The target was thiol reductase thioredoxin from Bacillaceae.

Target sequence: MNEWTREKLLEEIEGEETLSVVYFYTPMCGTCGLASKMLNITKELFPNLVFGQIDVNYARELALKWEIESVPCVIVFYKGKLLEKKYALQSVEHLYHWFNELQSKIN

Starting nanobody, numbered sequentially: EVQLVESGGGLVQAGGSLRLSCAASGFTVSEAIFYWYRQAPGKEREWVAAIYLDGSTDYADSVKGRFTISRDNSKNTVYLQMNSLKPEDTAVYYCNVLYRTPSGPAKYYWGQGTQVTVSS

All structures and binding outcomes below were predicted by computer rather than measured.

## Variant 1

Y35->L/L53->D/L98->M altered three contact residues of the binder. Y35 had hydrogen-bonded to target N57 and lain against R60, L53 had touched target M28, and L98 both T26 and M28. Affinity was estimated to be far below that of the parent, the starting design. No reliable pose emerged. Losing a hydrogen bond and placing a charge beside methionine were plausible, but inseparable, causes.

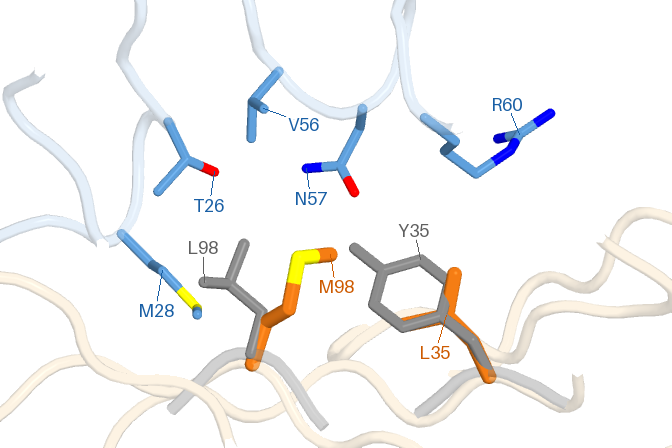
L98->M and Y35->L overlaid on the parent's pose near target T26, M28, V56, N57 and R60, with old side chains gray, new ones orange and target residues blue. Here and below, any dashes link polar atoms that lie close in one sampled model; the description keeps to bonds found in a majority of the models.

## Variant 2

S103->G removed a CDR3 side chain that only grazed target T31. The variant was predicted to bind less avidly than the parent. G103 still grazed T31, and binder R100 even gained contacts with target C29 and the M28 backbone. The contacts did not explain the decline; added loop flexibility may have contributed.

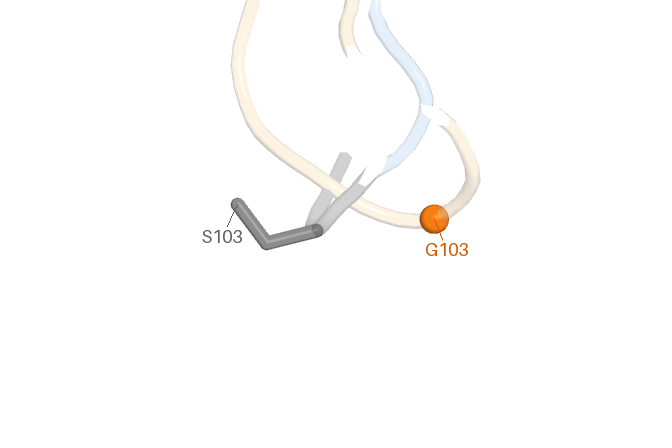
S103->G, with no target residue near enough to draw.

## Variant 3

Y35->Q/L53->I/K107->G replaced the binder's contacts with target N57 and R60, M28, and S70, respectively. The modelled complex was much less stable, and its geometry was uncertain. Removing the aromatic ring and the long lysine side chain probably cost more than the conservative isoleucine substitution.

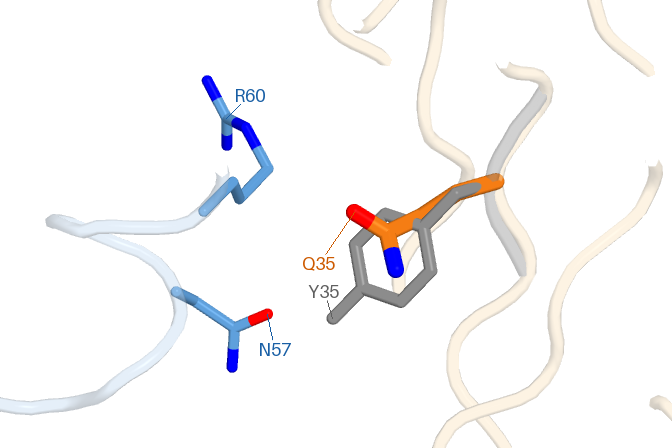
Y35->Q overlaid on the parent's pose beside target N57 and R60.

## Variant 4

G104->L added a side chain where CDR3 formed a backbone-to-backbone hydrogen bond with target G30. In the prediction, this looked like a large step backward. L104 rested on target T31, but the hydrogen bond disappeared, as did binder A106's contact with target C29. Glycine probably allowed a close approach that leucine hindered.

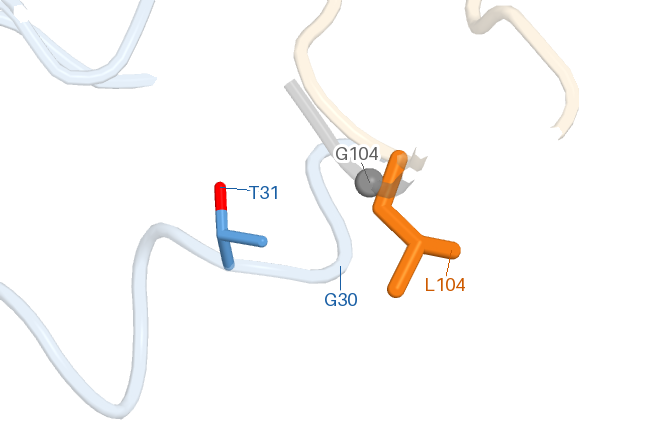
G104->L beside target G30 and T31.

## Variant 5

L98->I reshaped a CDR3 side chain packed against target T26 and M28. The mutation was predicted to make the binder far inferior to the parent. I98 only brushed target T26, V56, N57 and V71. Because isoleucine branches nearer the backbone, the site apparently required leucine's shape as well as its hydrophobicity.

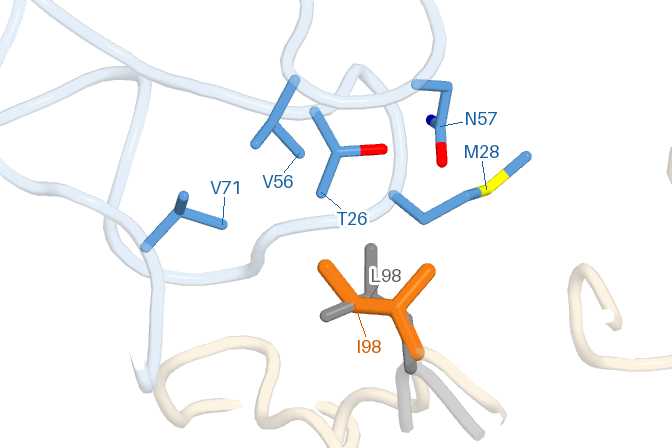
L98->I among target T26, M28, V56, N57 and V71.

## Variant 6

R100->Q/P105->A/Y108->F changed three CDR3 residues. R100 had touched target G30, and P105 had skimmed C29, T31, V71 and P72. Y108 had packed against target V56 and E69, sharing a backbone hydrogen bond with the latter. Estimated affinity exceeded the parent's, and this variant became the parent.

Q100 contacted target M28 and hydrogen-bonded to the G30 backbone, although binder L98 lost its M28 contact. A105 remained peripheral, and F108 kept the tyrosine's interactions, suggesting that the hydroxyl was dispensable. The new hydrogen bond may have helped, but no mutation was tested alone.

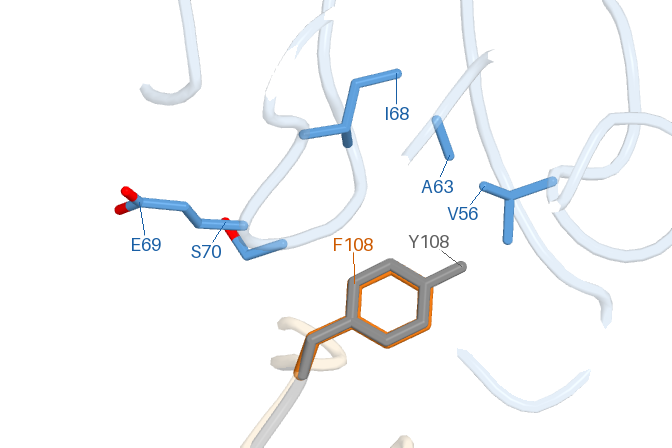
Y108->F near target V56, A63, I68, E69 and S70.

## Variant 7

L53->P/Q100->E/F108->L altered two binder residues touching target M28, one also bonded to G30, and the ring against V56 and E69. The variant was expected to bind far less avidly than the parent. P53 made no consistent contact, and E100 kept the G30 bond but left M28. L108 retained its backbone bond while packing on target R60 instead, and binder W47 lost a backbone hydrogen bond with target E61. Reduced nonpolar packing was a likely cause.

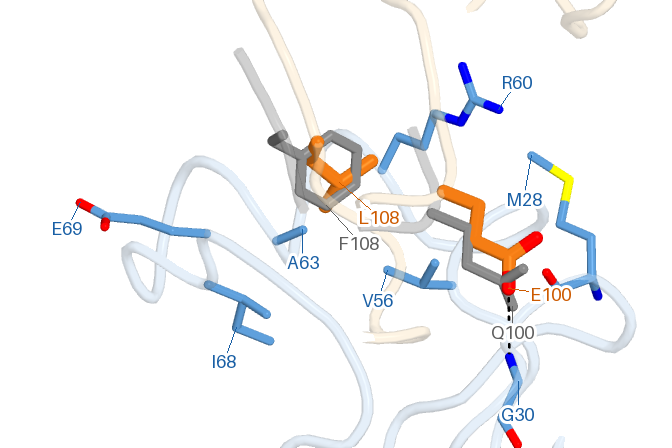
F108->L and Q100->E near target M28, G30, V56, R60 and E69.

## Variant 8

Y52->D replaced a CDR2 tyrosine that lay against target N57 and hydrogen-bonded to R60. The computed complex was more stable, and the mutation was carried forward. D52 hydrogen-bonded to N57, binder I33 and Y35 gained packing against that residue, and binder Y37 bonded to the target R60 backbone. The smaller side chain probably let its neighbours settle closer, and its charge may have suited the nearby arginine.

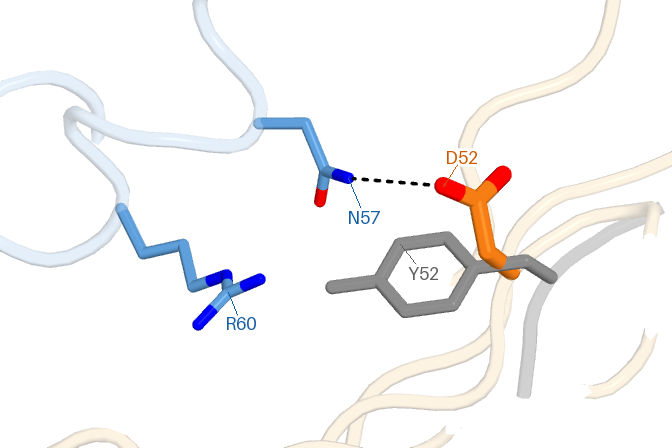
Y52->D beside target N57 and R60.

## Variant 9

S103->K lengthened and charged the binder side chain at the edge of target T31. The predicted result looked essentially neutral, and the parent was retained. K103 likewise made only glancing contact, so the added charge probably faced solvent.

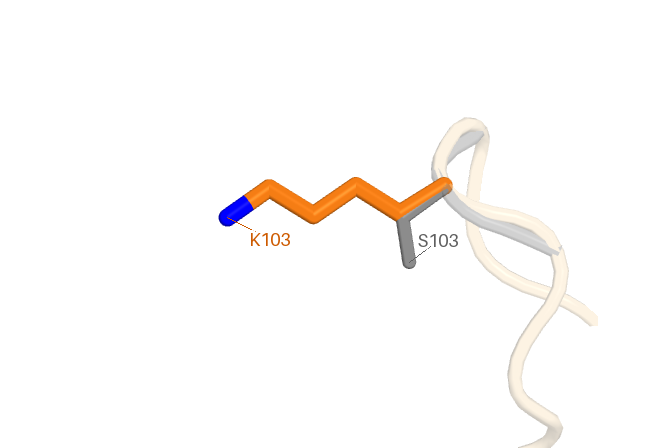
S103->K, with no target residue within drawing range.

## Variant 10

Q100->L replaced the binder amide that hydrogen-bonded to the target G30 backbone. The model put the variant on par with the parent, which was kept. L100 only skimmed target M28, C29 and G30, and binder A106 lost contact with C29, while binder E46 no longer lay near the like-charged target E61. Either the hydrogen bond contributed little or reduced repulsion offset its loss.

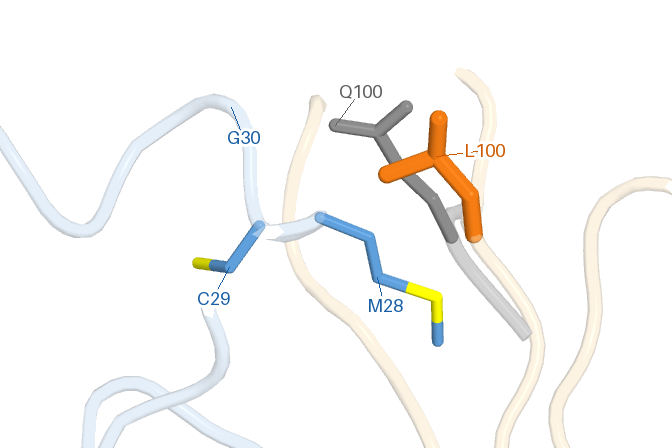
Q100->L near target M28, C29 and G30.

## Variant 11

Y35->P/D52->N/G104->D changed both binder residues hydrogen-bonded to target N57, along with the glycine whose backbone now paired with G30 and T31. Affinity was estimated to fall far below the parent's.

P35 scarcely reached target R60, and N52 bonded to R60 instead of N57. Binder I33 lost its contact with target M28, and Y37 its bond to R60. D104 preserved both backbone bonds, so the likelier cause was disruption around N57, perhaps worsened by proline in a β-strand.

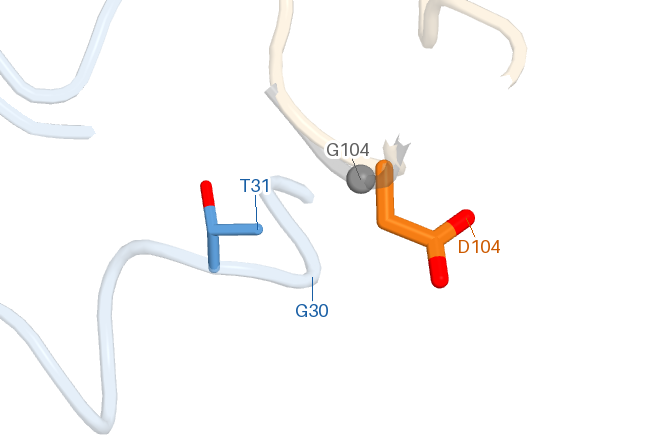
G104->D beside target G30 and T31.

## Variant 12

D52->G/Y99->I/F108->E affected the binder's hydrogen bond to target N57, a marginal M28 contact and the ring against V56 and E69. The variant was predicted to bind much less avidly than the parent, and could not be placed with confidence. Glycine lacked a side chain to bond with N57, and glutamate may have been poorly tolerated between nonpolar V56 and acidic E69.

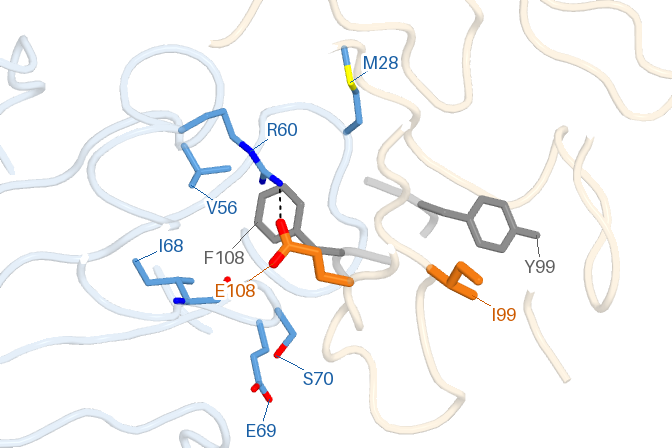
F108->E and Y99->I near target M28, V56, R60, E69 and S70.

## Variant 13

L53->I/Y99->A/K107->R changed binder residues that respectively packed on target M28, grazed M28 and touched S70. The modelled complex gained stability, and this variant became the parent.

I53 and A99 kept their predecessors' contacts, while R107 touched S70, packed along target E69 and formed a salt bridge with it. Binder A106 gained an M28 contact as I33 lost one, and Q100 gave up its G30 bond. The salt bridge was the most plausible benefit, though it was not isolated. Isoleucine at 53, also present in variant 3, was evidently acceptable here.

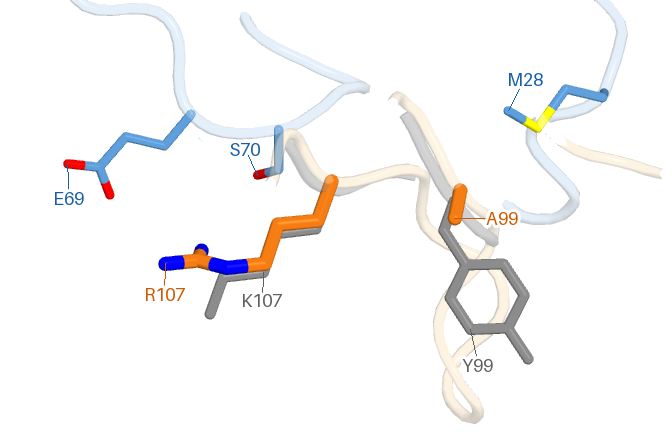
K107->R and Y99->A near target M28, E69 and S70.

## Variant 14

G104->D/R107->E/F108->V altered the binder glycine paired with target G30 and T31, the arginine bridging to E69, and the ring against V56, A63 and E69. By the prediction, this was a major setback.

D104 and V108 kept their backbone bonds, and binder A106 added one with target S70. However, E107 lost the salt bridge, V108 no longer packed on V56 or A63, and binder Y35 and W47 lost contacts with target N57 and E61, respectively. Backbone pairing apparently could not compensate for charge reversal and lost packing.

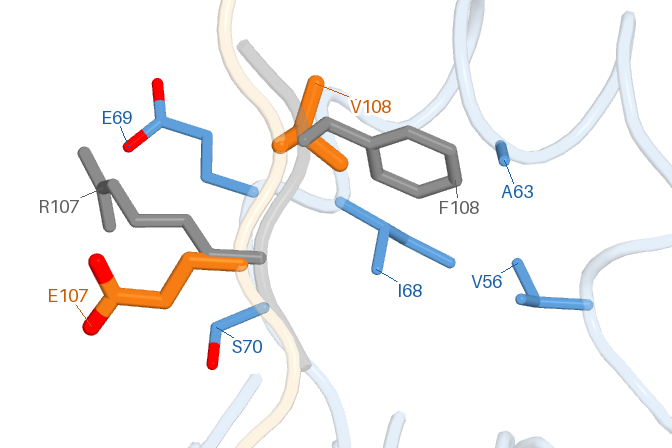
F108->V and R107->E near target V56, A63, I68, E69 and S70.

## Variant 15

In I33->N/A106->L/R107->K, binder I33 had packed on target N57 and R107 had bridged to E69. A106 had touched target M28 and C29 and paired with the V71 backbone. The mutations were computed to leave the binder far inferior to the parent.

L106 added contacts with target T26 and V71, but N33 touched M28 instead of N57, and K107 formed no salt bridge. Also lost were binder D52's bond to N57, L98's packing on M28 and G104's bond to T31. The bulkier leucine may have displaced its neighbours, though the other mutations could have contributed.

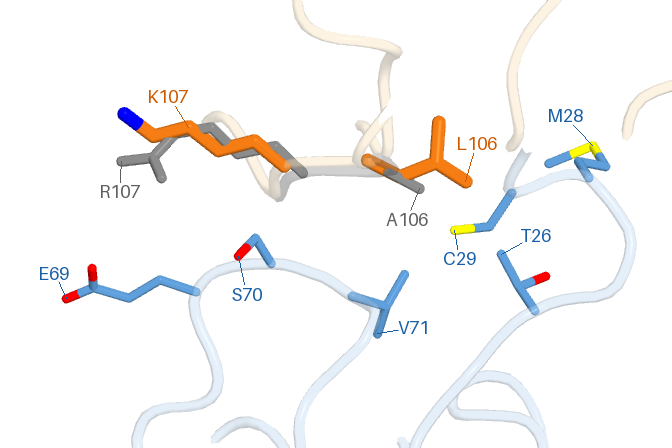
A106->L and R107->K near target T26, M28, C29, E69, S70 and V71.

## Variant 16

A99->V/S103->R/F108->D changed two binder residues in faint contact with target M28 and T31, plus the ring against V56, A63 and E69. Estimated affinity was far lower than the parent's, and no dependable pose was obtained. Since position 103 had tolerated lysine, replacing the ring with an acid beside E69 was the likeliest cause.

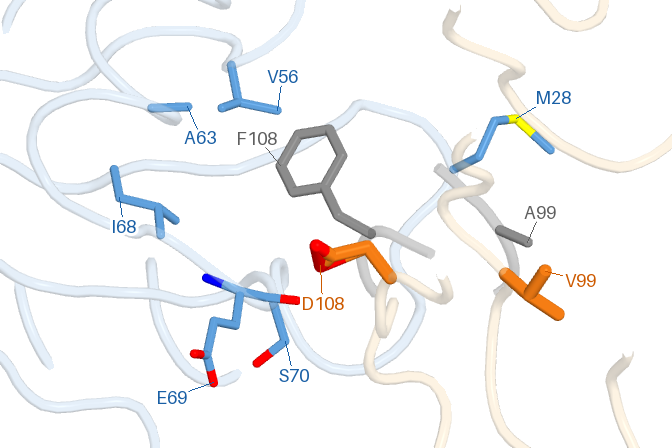
F108->D and A99->V near target M28, V56, A63, E69 and S70.

## Resulting design

Variant 13 was the best overall, with a confidently modelled interface and far stronger predicted binding than the starting design. It carried Y52->D/L53->I/Y99->A/R100->Q/P105->A/K107->R/Y108->F.

Final sequence: EVQLVESGGGLVQAGGSLRLSCAASGFTVSEAIFYWYRQAPGKEREWVAAIDIDGSTDYADSVKGRFTISRDNSKNTVYLQMNSLKPEDTAVYYCNVLAQTPSGAARFYWGQGTQVTVSS

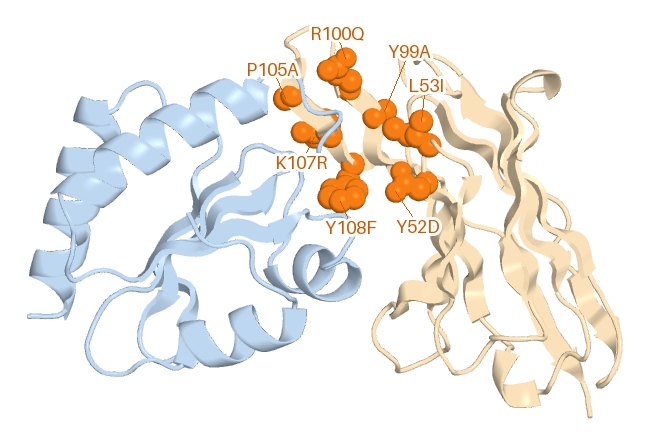
The final complex, with the target pale blue, the binder pale orange and side chains differing from the start as orange spheres.

The predictions favored a CDR3 whose backbone paired with target G30, T31, V71 and E69 through binder G104, A106 and F108. They preferred leucine at 98 against target T26 and M28, a nonpolar residue at 53 against M28, arginine at 107 facing E69, and an aromatic ring at 108 against V56 and A63. Around target N57 and R60, they favored binder I33, Y35 and the short, acidic D52. Binder D58, salt-bridged to R60, W47 against R60, and Y37, R45 and W110 around target L64 completed the interface but were never varied.

Binder positions 99, 100 and 105 appeared more permissive, and 103 accepted lysine. The clearest substitutions to avoid were isoleucine at 98, leucine at 104 and, less severely, glycine at 103. Replacing Y35, removing the ring at 108, enlarging A106 or placing acids beside target E69 was also disfavored, although only in combination with other mutations.